Client: Which surface of the target does this nanobody cover?

Consultant: It covers a mostly helical patch on a PIN domain protein, where leucine and isoleucine side chains lie beside an aspartate and exposed backbone. All structures and outcomes here are computed predictions, with nothing measured in a lab.

Client: The target sequence is: MVTYIDTNTVIFLHGGRLDRISTKAQGQIDTSDLAISPMVLLEIQMLYEKGKIKYDANRILSDLNQQIGLSVCQISMTSVVNSALAMSWTRDPGDRLITANAHANNESPLITSDRNIQDHYQNTIW

The starting nanobody, numbered sequentially rather than by an antibody scheme, is: QVQLQESGGGLVQPGGSLRLSCAASGTRSRFLYMGWYRQAPGKERELVASIFMSINIKYAESVEGRFTISRDNVKNTLYLQMNSLKPEDTAMYYCRDKILSSWGQGTQVTVSS

The two are predicted to dock like this:
Amino acid sequence: MVTYIDTNTVIFLHGGRLDRISTKAQGQIDTSDLAISPMVLLEIQMLYEKGKIKYDANRILSDLNQQIGLSVCQISMTSVVNSALAMSWTRDPGDRLITANAHANNESPLITSDRNIQDHYQNTIW
Amino acid sequence: QVQLQESGGGLVQPGGSLRLSCAASGTRSRFLYMGWYRQAPGKERELVASIFMSINIKYAESVEGRFTISRDNVKNTLYLQMNSLKPEDTAMYYCRDKILSSWGQGTQVTVSS
């Protein structure tokens, strides 16, 4: 079973900020195969470009792939967008595509602290 | 169920060295966040060192520069190399899985002349 992880949690995990990650999420990360939507990589890169984080997306992915086997989901964008079409509860394209990616993968678990996602995607973990 | 077994404790003179090991086994887990704690007689259990993956290592101020935490992910074994030991390092040393809040049974370290 693959668990998906949102952008903020990836950043906290890479930075060792376990104080920012719930105990339940830490347990899921410790025991599951882990993946991210490609949209997470784009969001990380944009944060790096704004000076909000120290390392770019390629560095963070390489480190976490090496340390915990984090992979990038390769499901087609069409499949993800088809799942996203019904997600009118958010206008944020990043949140929408990240959630839809987990949904399109057999409603896989998604680790997120975002309340709006938690309220509307049944298989969130936090 | 996670099982943690410490070993490597013993009696050593001041200035000496010991290497503690903690073998981790049990349920599906990467043991991502591990630590060594110690408890001296009459004192509370305190963090000595922790390691998250291979990225985030922290030491108690009293042991920094003398102790080194490390891990072997193939063997799921956590290590504590303790150098330049002092009588105040005398304690029962415990391995902890910090995510599952599981403890080992402890191994005694006694530093005495």

The first trial is I99V in CDR3, where the isoleucine rests against target Q26 and D30. What happens?

Consultant: It is predicted to impair binding. No reliable pose emerges, but the lost methyl group may help pack against that helix.

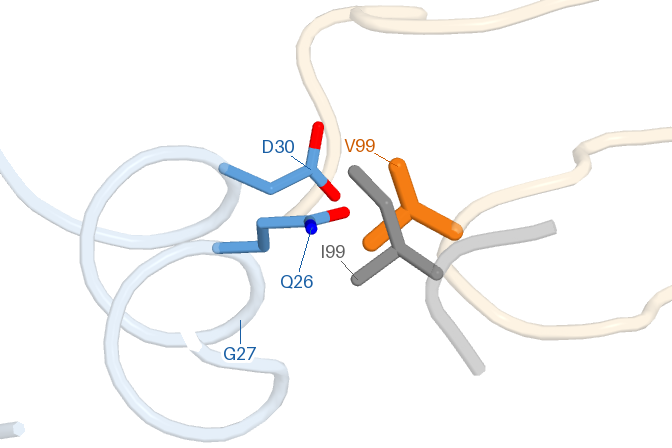
I99V beside target Q26 and D30, with the old side chain gray, the new orange and target residues blue. Throughout, dashed lines are the polar contacts of just the one model drawn; a bond that most other predictions lack is treated as absent in the text.

Client: What about R30L, M53W, I55L and N56Y? Binder R30 hydrogen-bonds to the target backbone at I29, D30 and S32, and binder N56 at G16. Binder M53 meets target Q67 and I68, while binder I55 grazes the surface.

Consultant: Predicted binding is greatly impaired. The placement is uncertain, but leucine cannot make arginine's side-chain hydrogen bonds, which may contribute.

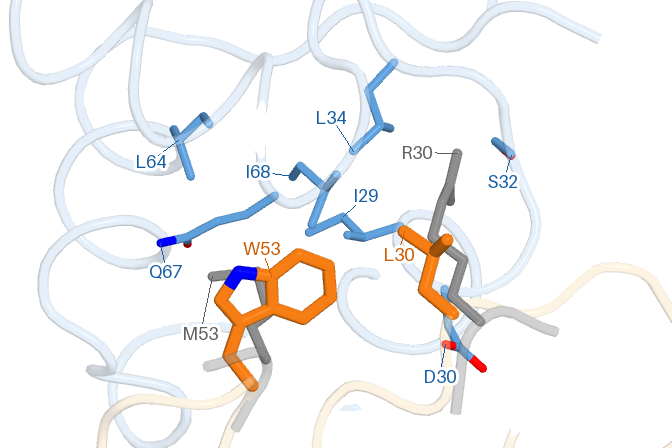
R30L and M53W near target D30, S32, Q67 and I68.

Client: And R28K, S29Y, L32F and M53H? Besides the methionine, these replace an arginine brushing target T31, a serine bonded to target D30, and a leucine against target I29, D30 and I68.

Consultant: They are also expected to impair binding severely, leaving no dependable pose. Two added rings might crowd CDR1.

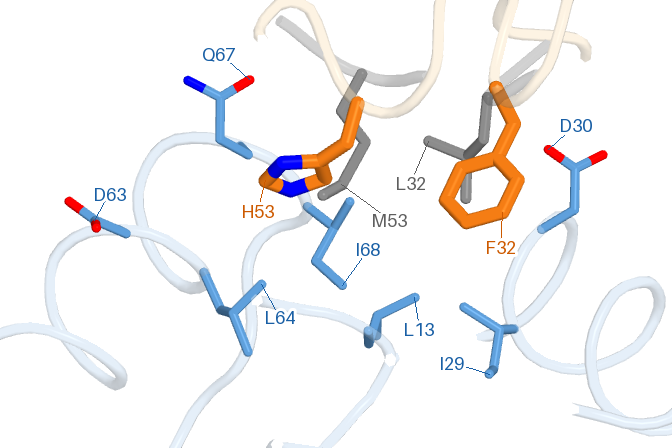
L32F and M53H, laid onto the parent's pose, near target I29, D30 and I68.

Client: R28G, R30K, Y33S and M53L revisit three positions and shrink binder Y33, which leans on target L18. How do they fare?

Consultant: The set is predicted to impair binding. Its contacts are unresolved, so no single mutation can be blamed.

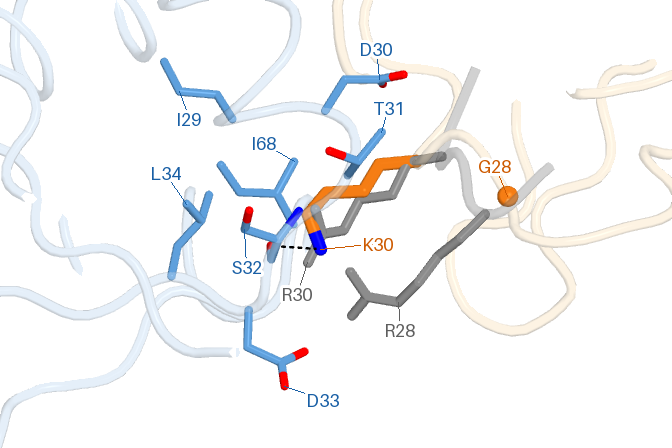
R30K and R28G near target D30, T31 and S32.

Client: Next come R28K, F52H, N56Q and I99D. Binder F52, in CDR2, covers target L13, G16 and L18.

Consultant: Modelled binding is sharply impaired, with no settled pose. Histidine may suit those leucines poorly, and the new aspartate could repel target D30.

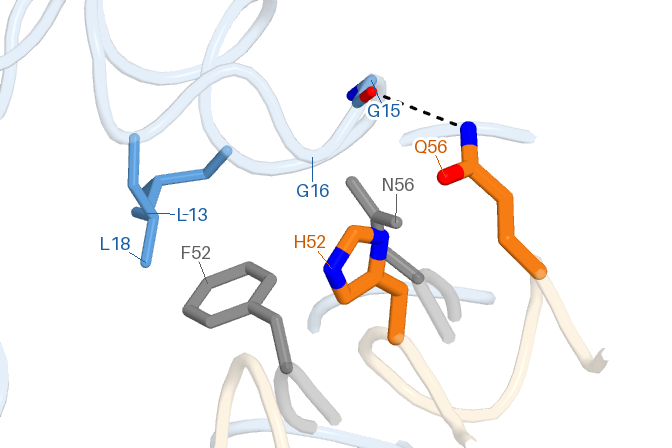
F52H and N56Q near target L13, G16 and L18.

Client: What of R30L, Y33R and N56G, replacing two side chains bonded to target backbone and the tyrosine on target L18?

Consultant: They are predicted to impair binding heavily. The geometry is unclear, though lost hydrogen bonds and a charge beside leucine are plausible costs.

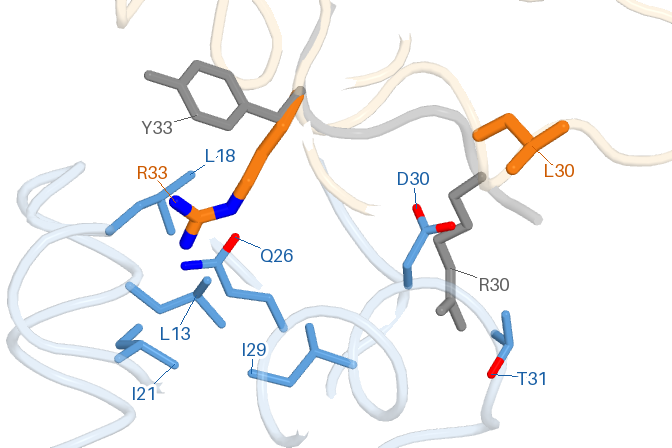
R30L and Y33R, laid onto the parent's pose, near target L18 and D30.

Client: And R30K, F31L and S54T? Binder F31 and S54 use their backbones to bond to target D30 and Q67, respectively.

Consultant: These are predicted to improve binding, and all enter the parent. Binder K30 keeps the bonds to target I29 and S32, and binder L31 the one to target D30. Binder T54 only skims target Q67, and binder D97 now lies near the like-charged target D30. These contacts don't explain the gain.

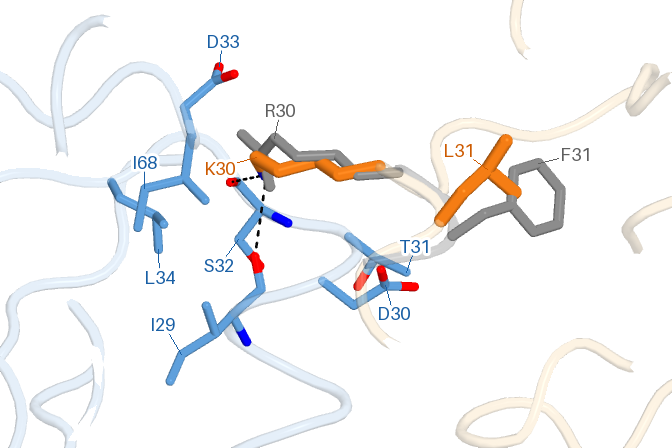
R30K and F31L near target I29, D30 and S32.

Client: On that parent, how do F52A, I55G and K98E do? The phenylalanine covers target L13 and L18, the isoleucine brushes target H14, and the lysine has no steady partner.

Consultant: Expected binding is greatly impaired. No pose is trustworthy, but alanine may leave those leucines uncovered.

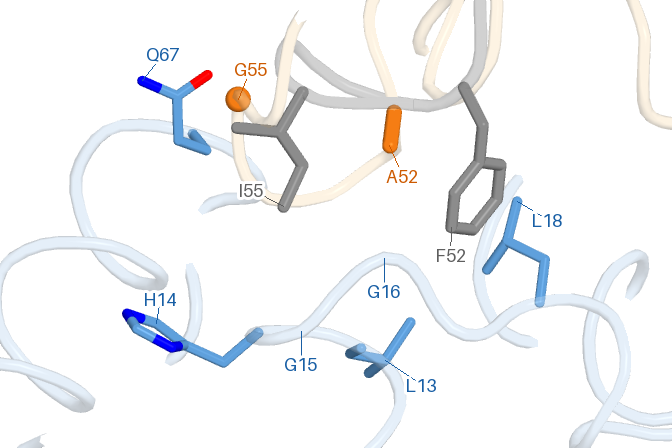
F52A and I55G near target L13, H14 and L18.

Client: What does I99V do in this background, where the isoleucine still meets target Q26 and D30?

Consultant: Again it impairs predicted binding and leaves the placement uncertain. The repeat suggests that isoleucine's extra reach matters.

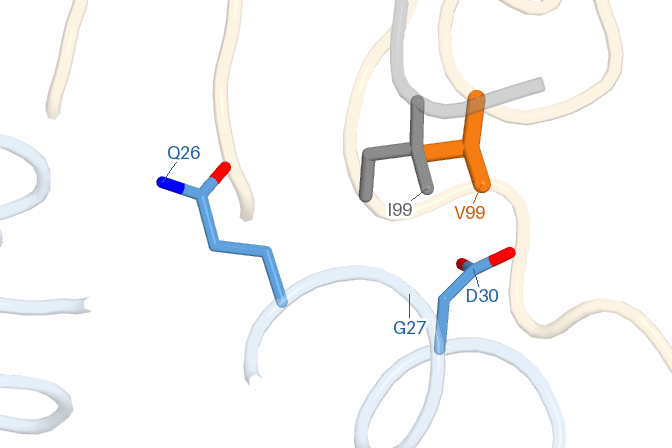
I99V near target Q26, G27 and D30.

Client: Then S29V, Y33F, I55L and N56L? The serine and asparagine bond to target D30 and G16, the tyrosine touches target L18, and the isoleucine grazes target H14.

Consultant: A large impairment of binding is predicted, without a clear pose. Both hydrogen-bonding side chains become hydrocarbon, a likely cost.

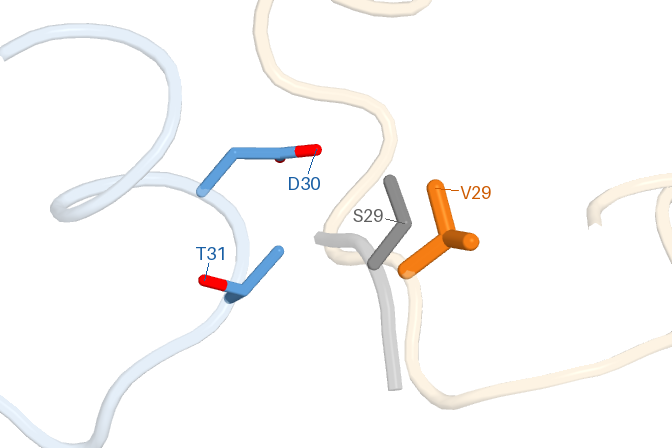
S29V beside target D30 and T31.

Client: How about M53F alone? The methionine now lies against target L64, Q67 and I68.

Consultant: It is predicted to impair binding. The ring touches the same residues, so the contacts offer no explanation; perhaps it fits awkwardly beside binder F52.

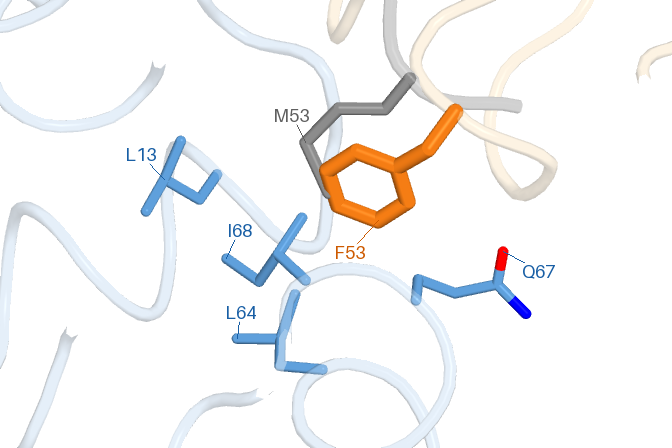
M53F near target L64, Q67 and I68.

Client: Suppose M53F comes with F52L and I55G, also changing the side chains at target L13, L18 and H14?

Consultant: Computed binding is strongly impaired, and the pose is unresolved. Leucine may replace the ring poorly in this setting, but its effect isn't isolated.

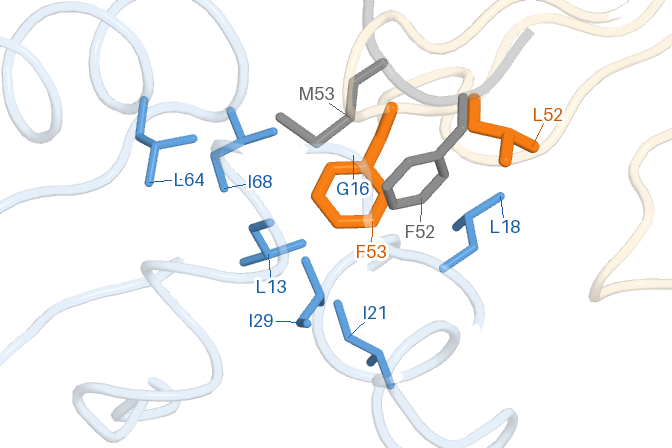
M53F and F52L, laid onto the parent's pose, near target L13, L18 and I68.

Client: And R28N, S29E and F52L? In this parent, binder R28 bonds to target T31's backbone and forms a salt bridge with target D33.

Consultant: They are expected to impair binding greatly. With no firm pose, I can only infer that removing a positive charge and adding a negative one suits this acidic stretch badly.

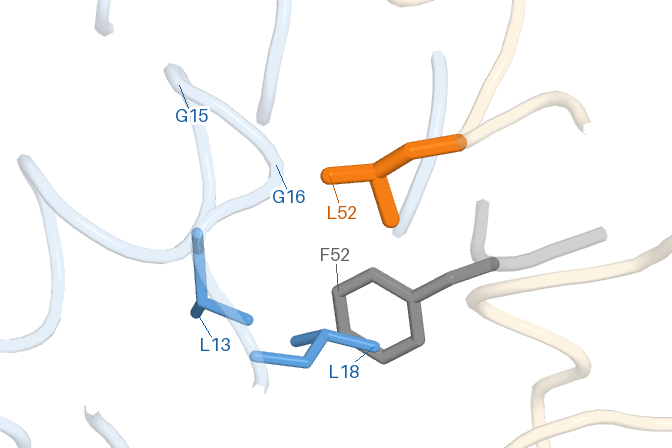
F52L near target L13, G16 and L18.

Client: What about L31F, F52Y and M53K? The leucine's backbone bonds to target D30, while the other two cover target L13, L18, L64 and I68.

Consultant: Predicted binding is again severely impaired. The arrangement is uncertain, though burying lysine among hydrophobic residues could be costly.

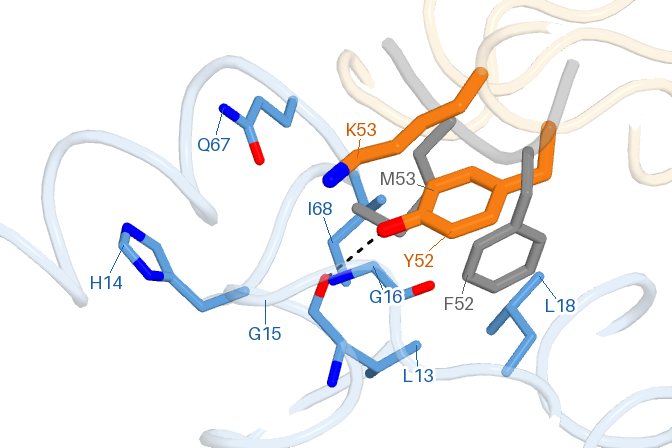
F52Y and M53K near target L13, L18 and I68.

Client: R28H, Y33F and F52Y alter the arginine paired with target D33 and both rings on target L18. The result?

Consultant: They impair modelled binding and give no reliable contacts. Losing the salt bridge or relocating a hydroxyl might be responsible.

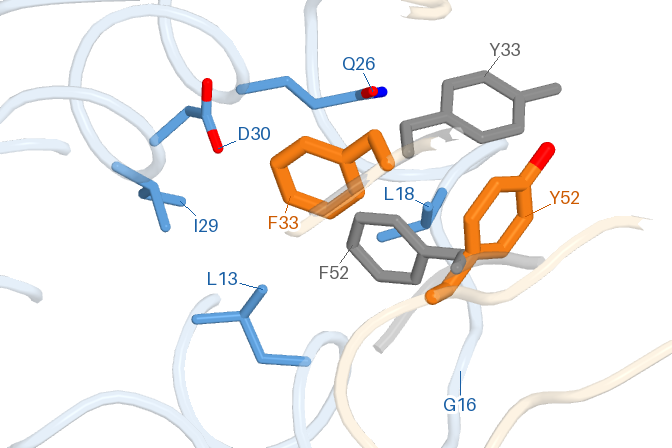
F52Y and Y33F near target L13, G16 and L18.

Client: Next are Y33A, F52V, M53F and L100S. The rings cover target L18 and its surroundings, the methionine meets target L64, Q67 and I68, and the leucine has no steady contact.

Consultant: Together they are predicted to improve binding, and they become the parent. Binder F53 shifts onto target L13, G16, L18 and I21. Binder V52 touches target G16, binder A33 touches target L18, and binder S100 stays unengaged.

Elsewhere, binder I55 gains target H14 and Y55, and binder R71 bonds to target Q67's backbone, while binder K30 and N56 lose target I68 and G16, respectively. Since M53F alone impairs predicted binding, smaller neighbours may be making room for its ring.

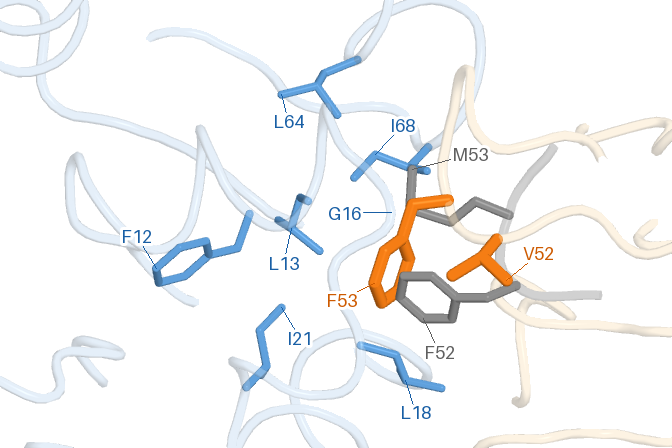
M53F and F52V near target L13, G16, L18 and I21.

Client: What does K30A do? The lysine bonds to the target backbone at I29 and S32 and rests against target D30.

Consultant: By itself, it is predicted to impair binding greatly. The pose is undetermined, but alanine lacks both the reach and the amino group that probably anchor CDR1.

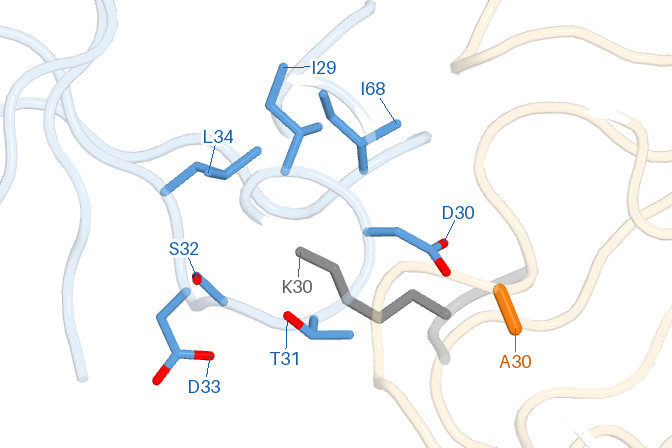
K30A, laid onto the parent's pose, near target I29, D30 and S32.

Client: And I51T, D97V and I99F? Binder I51 grazes target Q67, binder D97 sits near target D30, and binder I99 meets target Q26 and D30.

Consultant: Expected binding is heavily impaired, although the like-charge pairing disappears. Binder F99 keeps the same partners, while binder T51 and V97 have no steady ones. Some packing is gained nearby, but binder L31 loses its bond to target D30, and binder L32 and A33 lose contacts. The larger ring may displace CDR1.

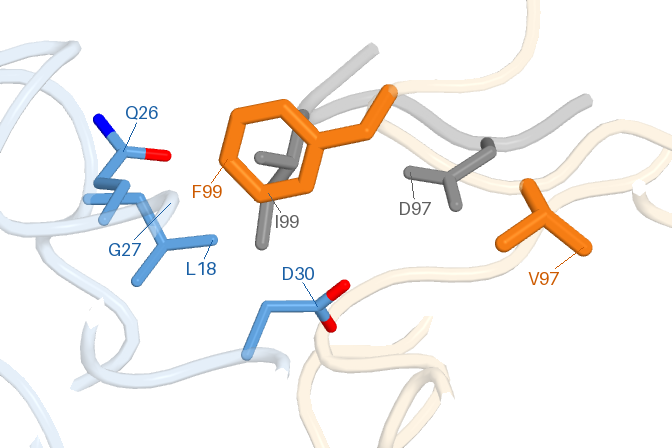
I99F and D97V near target Q26 and D30.

Client: What about I55G alone, now that the isoleucine lies against target H14 and Y55?

Consultant: It is predicted to improve binding and is kept. Glycine makes no steady contact, but binder K30 gains target L34 and I68, and binder F53 gains target L64 while leaving target G16. Binder L32 and A33 lose target I68 and L18, respectively. A more flexible CDR2 may let the interface resettle.

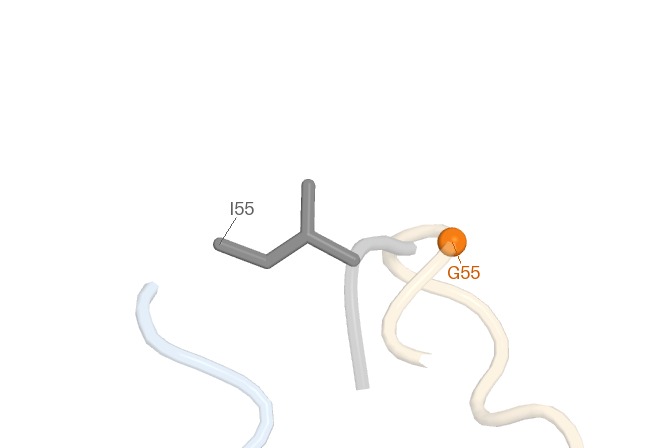
I55G, with the old binder laid onto the new pose and no target residue close enough to draw.

Client: Which design is best overall?

Consultant: That one, with R30K, F31L, Y33A, F52V, M53F, S54T, I55G and L100S. Its interface is confidently modelled, and its predicted binding is greatly improved over the start.

Its sequence is: QVQLQESGGGLVQPGGSLRLSCAASGTRSKLLAMGWYRQAPGKERELVASIVFTGNIKYAESVEGRFTISRDNVKNTLYLQMNSLKPEDTAMYYCRDKISSSWGQGTQVTVSS

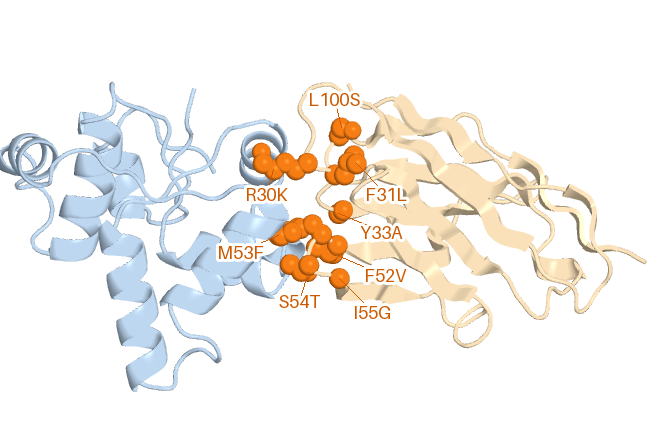
The final complex, with the target pale blue, the binder pale orange and side chains differing from the start as orange spheres.

Client: So what does this target want from a binder?

Consultant: The predictions favor hydrogen bonds around target D30, supplied by binder S29, the CDR1 backbone and a long donor such as lysine at binder position 30. Beside these they favor hydrophobic packing: binder L32 on target I29, binder I99 against target Q26 and D30, and binder F53 across target L13, L64, Q67 and I68. That ring is favored alongside small residues at binder positions 33 and 52, and glycine at 55 helps in that same background.

They disfavor alanine at binder position 30 and valine at 99. Less certainly, since these come in groups, they argue against new acidic residues near target D30, a charge at binder position 53, and bulky rings at binder positions 29, 32 or 99.